Designing a minibinder against the putative sensor histidine kinase PdtaS from Methanosarcina

Target sequence: MLEAFRESQNRVTSMAIIHEELYKGNEIDTLDFAAYLKKLTSDLLNSYSVQKDNIKLILNLEKTYLGMDTAIPLGIIVNELVSNSLKHAFPDGAKGEIFITLGKVDSFNQDAGISGMEQCINEKRLPFRLVVADNGKGIPEGIDLKNIESLGLQLVDILVDQIDGCVELKRYKGTEFTILFGDSGK

Starting binder sequence: MSEEEVVEKYARKLGIDEVSDPFTYAYLRSYVKAAVRLGNKEFLREIIREFAEQRGVEIDFDDI

In silico complex, binder last:
């Protein structure tokens, strides 16, 4: 349980370095998050050299500038979710895809993929959508669910709550996390 | 101890200064706050160990 978390933690200093390198000198608190995700996920895939040959990153990233209070928890979330897919979704050298989508809700069909979060969304202003998905084996439904409440999933829940966002998990033919969020600019 | 006090304690032990290294500090803060909210001391220990290893710092984990 902690082993999967420890492996994703190996990137903590690298995330901060990527963040700093993408800062362009105008605002210390503002990050081009699309560029950040592109670099972070590429570095993650490259660190798993066997998976690099078999797993394709599919990125659909709208340019989005976020403050640190939003960008950092989201970066940690993406690091955890992509690392989990690379380690577990494609056993025995299986081929597959990891999908990451970022943009405003209007850029995606607003009714698609958010119907399960209506209670969380209530009165929140959540103009942005981040999707992290894989088409791998998914989280088994017939297995002891205690392991699905692992530190990685609990960490995602806490970090989404930290940014006052909403998250939904779908398990059909892989794993798909949809996160709706706003940005305070800090 | 508050979440922020825990962050400041370990930032100091790790030599991470918020003014001179704001990005590393912010990532540490986010992870530490999550660990405190989970109430998971092993998770907090692993976070601090990872930061310490990458910075070449020795940390006494007796008070985590």
């Amino acid at each position: 349980m902690l082993e999967a978390f420890r492996e994703s933690q190996n990137r903590v200093t690298s995330m901060a370095i990527i963040h700093e390198e993408l800062y362009k000198g105008n605002e210390i608190d503002t990050l081009d998050f699309a560029a950040y995700l592109k670099k972070l996920t590429s570095d993650l895939l490259n660190s798993y050299s066997v998976q690099k040959d078999n797993i394709k990153l599919i990125l659909n990233l709208e340019k989005t500038y976020l403050g640190m209070d939003t960008a950092i928890p989201l970066g940690i979330i993406v690091n955890e979710l992509v690392s989990n897919s690379l380690k577990h979704a494609f056993p025995d050298g299986a081929k597959g895809e990891i999908f990451i989508t970022l943009g405003k809700v209007d850029s995606f069909n607003q009714d698609a993929g958010i119907s399960g979060m209506e209670q969380c969304i209530n009165e929140k202003r959540l103009p942005f959508r981040l999707v992290v998905a894989d088409n791998g084996k998914g989280i088994p439904e017939g297995i002891d669910l205690k392991n699905i409440e692992s530190l990685g999933l609990q960490l995602v829940d806490i970090l989404v709550d930290q940014i006052d966002g909403c998250v939904e998990l779908k398990r059909y033919k892989g794993t798909e996390f949809t996160i709706l969020f706003g940005d305070s600019g800090k | 101890m508050s979440e922020e006090e825990v962050v400041e304690k370990y930032a100091r032990k790790l030599g991470i200064d918020e003014v001179s290294d704001p990005f590393t500090y912010a990532y540490l803060r986010s992870y530490v706050k999550a660990a405190v909210r989970l109430g998971n001391k092993e998770f907090l220990r692993e976070i601090i160990r990872e930061f310490a290893e990458q910075r070449g710092v020795e940390i006494d984990f007796d008070d985590i």

All structures and binding outcomes described here were computed, and none was measured.

Round 1. E53R reversed a charge in binder helix 3, where Glu53 had no lasting contact with the target. This mutation was predicted to strengthen binding, and the variant became the template, the design on which further mutations were made. Arg53 made no lasting contact either, so direct contacts did not explain the gain. Elsewhere, binder Asp21 moved away from the like-charged target Glu20, which may have helped.

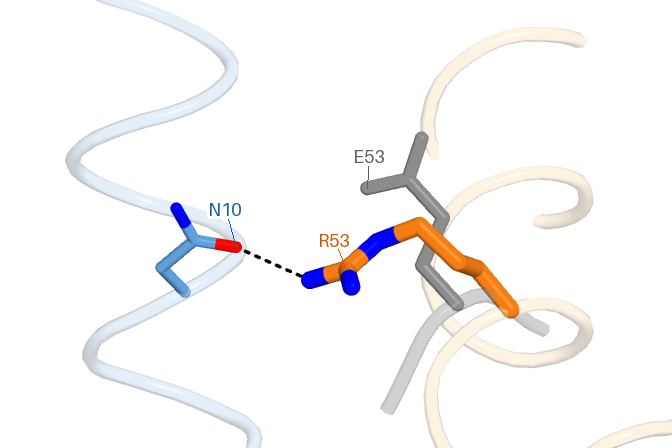
E53R near target Asn10, with the old side chain in gray, the new one in orange and target residues in blue. Each close-up shows one of several predicted models, with close polar atoms joined by dashes; the text goes by what most predictions agree on, which may be fewer bonds.

Round 2. N40Y/E50Y replaced the binder's loop residue Asn40, which grazed target Leu151, and Glu50 in helix 3, which lay against target Gln9. In this variant, predicted recognition of the target was poorer, and the template was kept. Tyr40 reached target Met1, while Tyr50 packed against target Phe5 and Gln9 and hydrogen-bonded to the Gln9 backbone. The added contacts may not have repaid the cost of placing large rings at these polar positions.

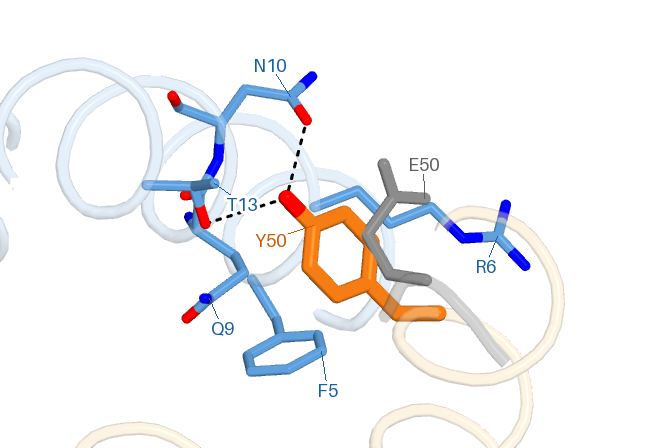
E50Y with target Phe5, Arg6, Gln9, Asn10 and Thr13.

Round 3. F23I/Y27A/E50Q changed Glu50 and two aromatic residues of binder helix 2. Phe23 had rested on target His19, Leu31 and Met68, and Tyr27 on target Val12, Ile72 and Ile76, with a hydrogen bond to target Tyr36. With these mutations, modelled binding appeared diminished, and they were dropped. Ile23 kept His19 and Met68, Ala27 reached only target Met15, and Gln50 moved to target Ser8 and Val12. Lost aromatic packing was one possible cause, but the mutations were not separated.

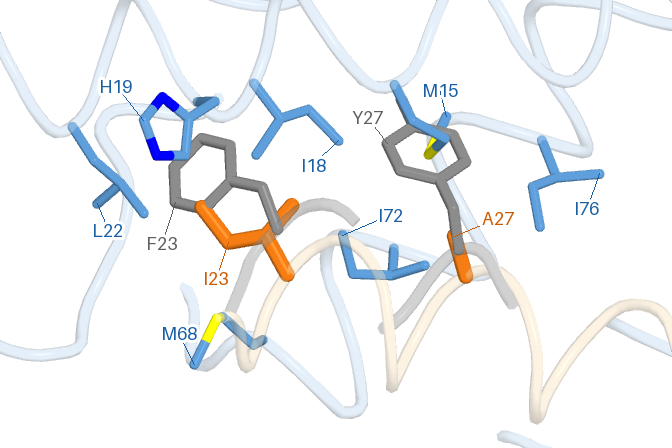
F23I/Y27A with target Met15, Ile18, His19, Met68, Ile72 and Ile76.

Round 4. A34G/R37V shortened two side chains in binder helix 2. Ala34 had lightly touched target Leu155, Ile158, Leu159 and Gln162, while Arg37 packed against Ile158 and formed a salt bridge with target Asp161. The variant was predicted to bind worse, so the template stood. Val37 still met Ile158 but could not form the salt bridge, and Gly34 only brushed Leu155 and Ile158. Both replacements also favor a helix less, which may have added to the loss.

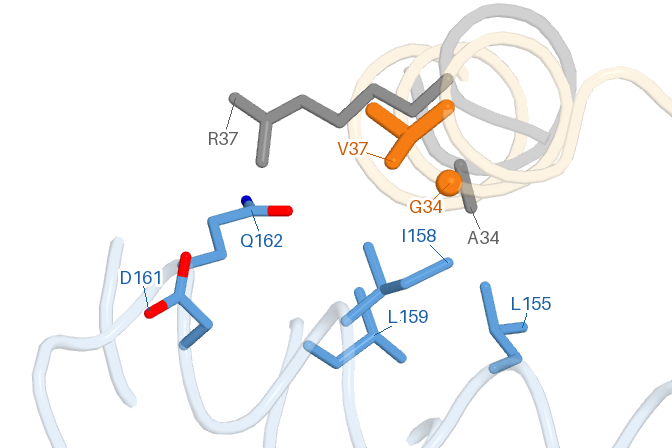
A34G/R37V with target Leu155, Ile158, Leu159, Asp161 and Gln162.

Round 5. K33Q/E46L removed charges from binder Lys33 in helix 2, which skimmed target Gln162, and Glu46 in helix 3, which had no stable partner on the target. The pair weakened predicted binding and was discarded. Gln33 hydrogen-bonded to Gln162 and Leu46 packed against target Phe5, so the new contacts did not account for the result.

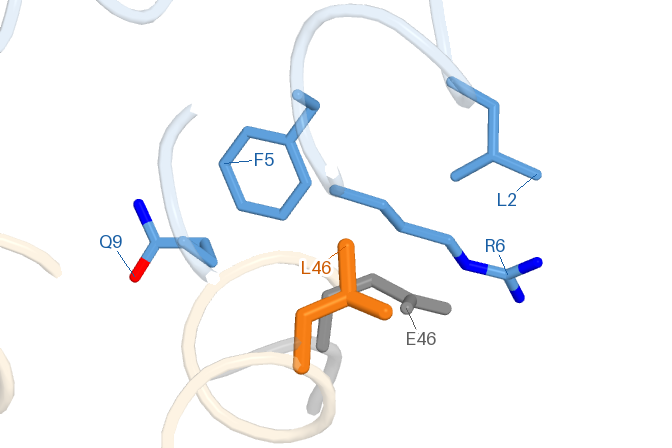
E46L with target Leu2, Phe5, Arg6 and Gln9.

Round 6. Y25W/A26Y enlarged neighboring residues in binder helix 2. Tyr25 had made no persistent target contact, and Ala26 sat against target Ile72. Predicted recognition of the target was better, and this variant became the template. Trp25 stayed off the target, whereas Tyr26 spread over target Met68, Asp69 and Ile72. The ring plausibly covered surface that alanine had left open, although a contribution from Trp25 could not be excluded.

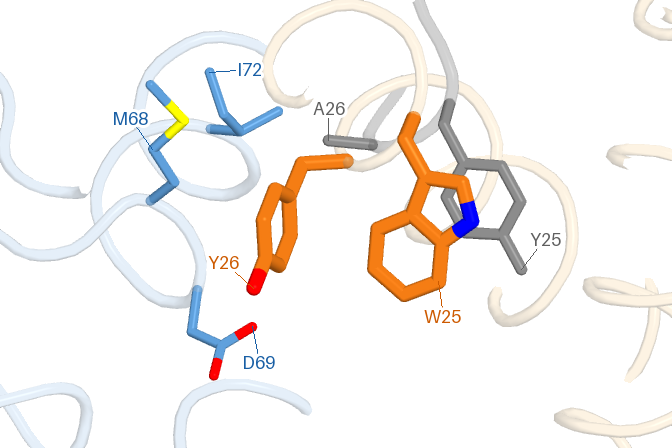
Y25W/A26Y with target Met68, Asp69 and Ile72.

Round 7. P22S/Y26I altered binder Pro22, which lay against target Tyr23 from the start of helix 2, along with the newly added Tyr26. Binding appeared diminished in the model, and neither mutation was kept. Ile26 touched the same residues as the tyrosine, but Ser22 lost Tyr23 and only grazed target Met68. The hydrogen bond from binder Tyr27 to target Tyr36 also disappeared. Smaller side chains probably covered this patch less well.

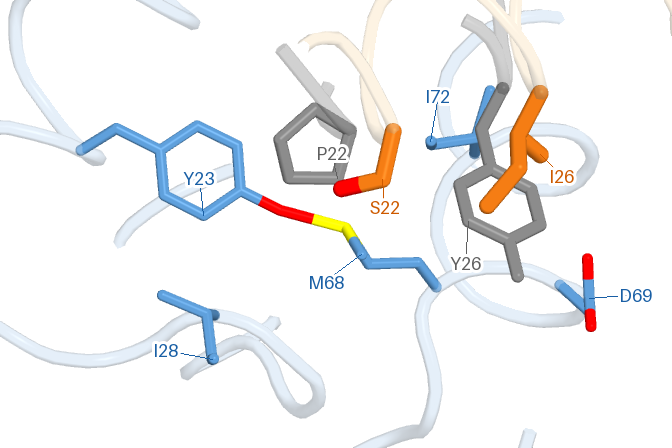
P22S/Y26I with target Tyr23, Ile28, Met68, Asp69 and Ile72.

Round 8. E18R/E50Q replaced binder Glu18, a loop residue with no regular target contact, and Glu50, which now packed against target Gln9 and Val12 and hydrogen-bonded to Thr13. The variant was predicted to bind about equally, and the template was unchanged. Arg18 formed a salt bridge with target Asp29, while Gln50 retained only Gln9. The gain and loss may have cancelled, or both may have mattered little.

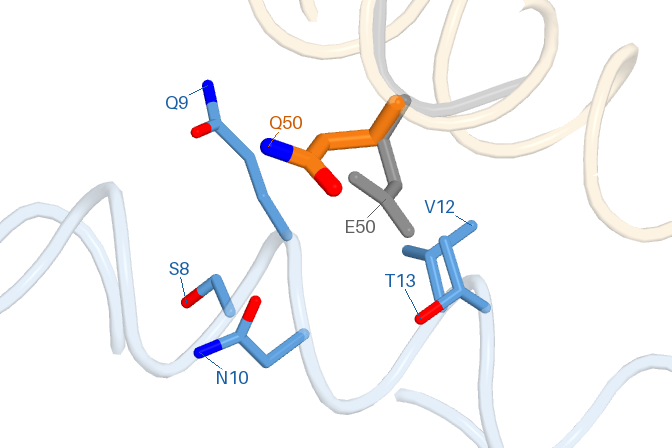
E50Q with target Ser8, Gln9, Asn10, Val12 and Thr13.

Round 9. F23Y added a hydroxyl to binder Phe23, then nestled among target His19, Tyr23, Leu31, Tyr36, Met68 and Ile72. The mutation left predicted binding as it was and was not adopted. The new tyrosine lost target Tyr23 and Leu31 but kept the rest. The site seemed to tolerate the hydroxyl without offering it a hydrogen bond.

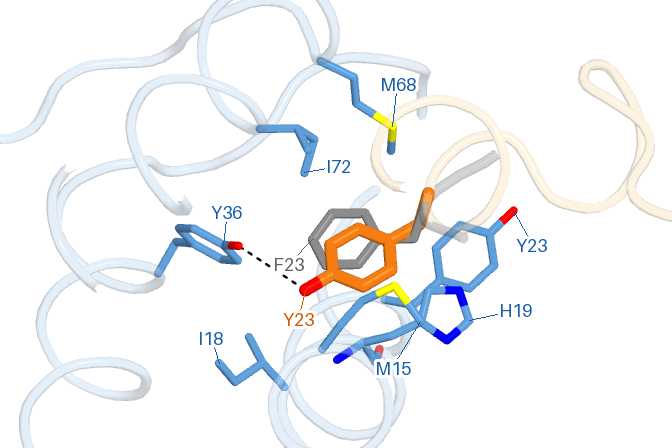
F23Y with target His19, Tyr23, Tyr36, Met68 and Ile72.

Round 10. F23E/Y27A replaced the same phenylalanine together with binder Tyr27, which packed against target Met15, His19, Ile72 and Ile76 and hydrogen-bonded to Tyr36. Predicted recognition of the target was intact, and the template stayed. Glu23 lay against target Ile18 and Met68 and hydrogen-bonded to target Tyr23, while Ala27 touched only Met15. Neither ring was therefore essential on this template, in contrast to what round 3 had suggested. The new hydrogen bond, or the presence of binder Tyr26, may have compensated.

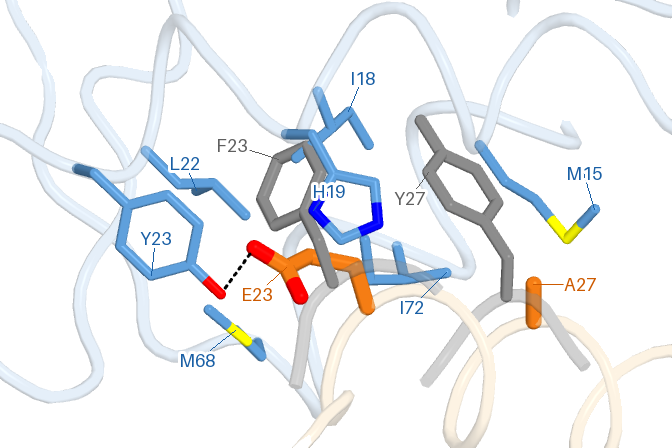
F23E/Y27A with target Met15, Ile18, His19, Tyr23, Met68 and Ile72.

Round 11. Y26F/A34V/I47S changed binder Tyr26 on target Met68, Asp69 and Ile72, Ala34 beside target Leu155 and Ile158, and Ile47 in helix 3, which brushed target Ser8 and Val12. Computed binding appeared diminished, and the mutations were set aside. Phe26 kept the tyrosine's contacts, Val34 pressed against target Leu155, Ile158 and Leu159, and Ser47 hydrogen-bonded to target Gln9. The binder shifted, however, and its Phe43 lost Leu155. Crowding by valine or a loosened binder core around serine could have been responsible.

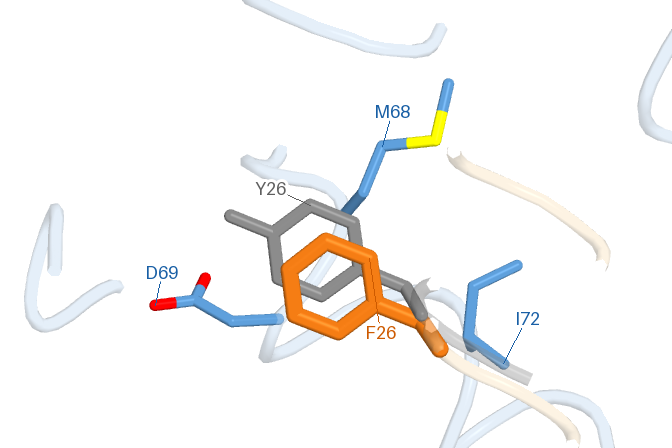
Y26F with target Met68, Asp69 and Ile72.

Round 12. A34F alone tested a large ring in place of the binder alanine that lightly touched target Leu155, Ile158, Leu159 and Gln162. The variant was predicted to bind worse and was not carried forward. Phe34 packed against target Leu151, Leu155 and Ile158, but the binder moved, and its Tyr27, Tyr31 and Leu38 lost target Met15, Arg11 and Gln154, respectively. Taken with the glycine and valine variants, this suggested a close fit best suited to alanine.

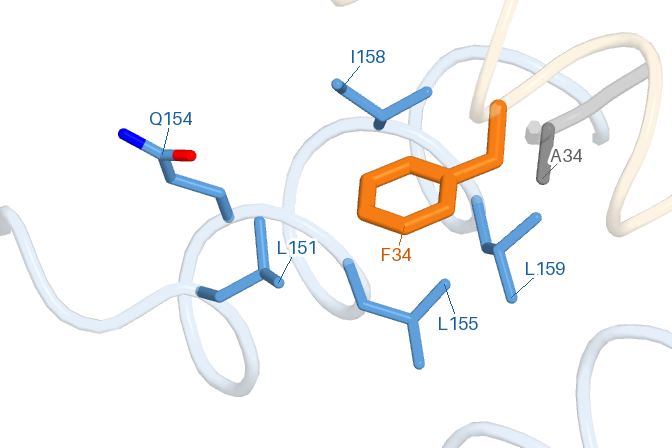
A34F with target Leu151, Gln154, Leu155, Ile158 and Leu159.

Round 13. P22V/F23M/Y27T remodelled the start of binder helix 2. Pro22 had rested on target Tyr23, Phe23 in the site around target His19 and Met68, and Tyr27 against target Met15, His19, Tyr36, Ile72 and Ile76. The combination strengthened predicted binding and became the template. Met23 kept all the phenylalanine's partners, Val22 kept Tyr23, and Thr27 met target Ile18. The binder settled into a new position, with the backbone of its residues 22 to 24 hydrogen-bonded to target Glu20. Valine supplies the amide hydrogen that proline lacks, which may have helped the acid cap the helix, although no single mutation could be credited.

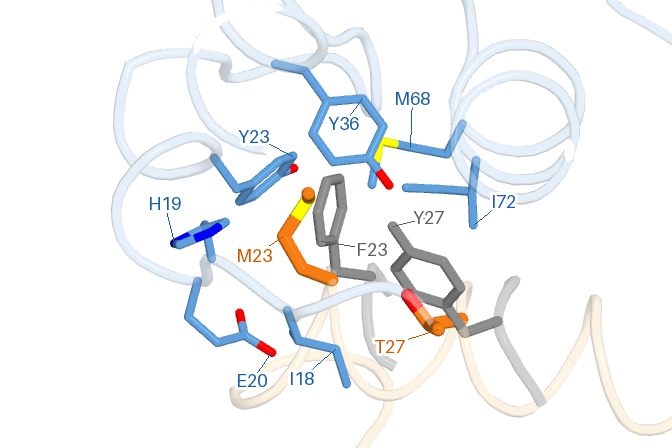
F23M/Y27T with target Ile18, His19, Glu20, Tyr23, Tyr36, Met68 and Ile72.

Round 14. R29Y/Y31I/R37K changed the remainder of binder helix 2. Arg29 had formed a salt bridge with target Asp69, and Arg37 lay against target Ile158 and Gln162. Tyr31 packed against target Met15, Ile76 and Leu155 and hydrogen-bonded to the backbone of target Ala16. Predicted recognition was poorer, so the template was retained. Tyr29 found no lasting partner, Ile31 only skimmed target Val12, and the binder shifted. Lys37 kept Ile158 and gained a salt bridge with target Asp161, but this apparently could not offset the losses.

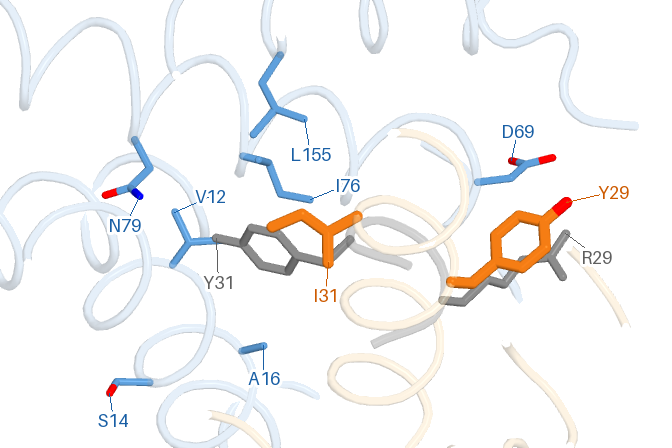
R29Y/Y31I with target Val12, Ala16, Asp69, Ile76 and Leu155.

Round 15. T24W/S30Q enlarged two small residues of binder helix 2. Thr24 had packed against target Ile18 and hydrogen-bonded to target Glu20 through both backbone and side chain. Ser30 made glancing contact with target Ile72, Pro73, Ile76, Leu159 and Gln162. Modelled binding appeared greatly diminished, and the pair was dropped. Trp24 reached target Thr13, Ala16 and Ile17 but lost the side-chain bond to Glu20. Gln30 pressed against Ile72 and Pro73 and hydrogen-bonded to target Asp69 and Gln162. The extra bulk probably displaced the helix, as binder Met23 lost target Tyr36 and binder Tyr31 lost its bond to Ala16.

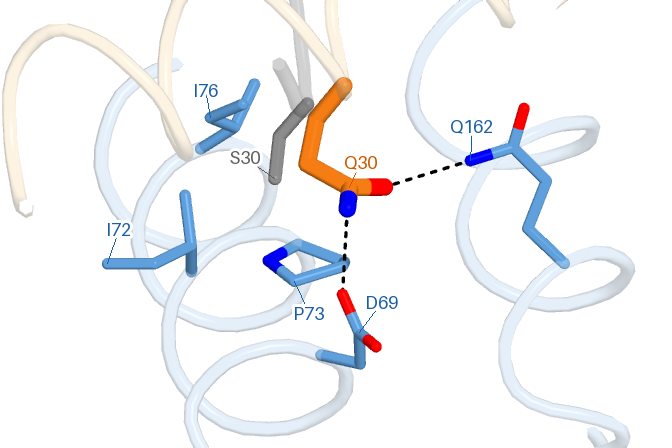
S30Q with target Asp69, Ile72, Pro73, Ile76 and Gln162.

The best design was the template from round 13, carrying P22V/F23M/Y25W/A26Y/Y27T/E53R. It had a confidently modelled interface and was predicted to bind far better than the starting design.

Final binder sequence: MSEEEVVEKYARKLGIDEVSDVMTWYTLRSYVKAAVRLGNKEFLREIIREFARQRGVEIDFDDI

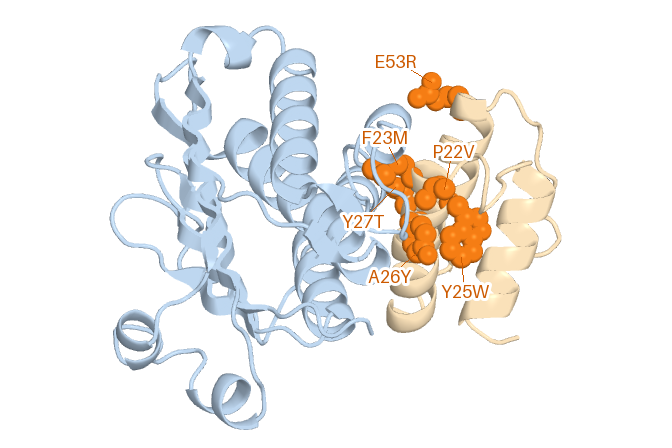
The final complex, with the target in pale blue, the binder in pale orange and side chains that differ from the start as orange spheres.

The predictions favored an interface carried by binder helix 2. At its start, they favored Val22, Met23 and Thr24 presenting backbone amides to target Glu20. Methionine fitted the site around target His19, Tyr36 and Met68, though position 23 tolerated varied chemistry and position 27 needed no ring. Tyrosine suited position 26, over target Met68, Asp69 and Ile72, and position 31, against target Met15, Ile76 and Leu155. Arginine suited position 29, opposite target Asp69, and position 37, along target Ile158. From helix 3, binder Phe43 and Phe51 added hydrophobic packing, and Arg53 was favored without a lasting target contact.

The predictions argued against bulk at binder position 34, against enlarging positions 24 and 30 together, and against replacing Arg29 and Tyr31. Apart from the result at position 34, these cautions rested on combined mutations. New contacts alone were a poor guide, especially when making them moved helix 2 from its seat.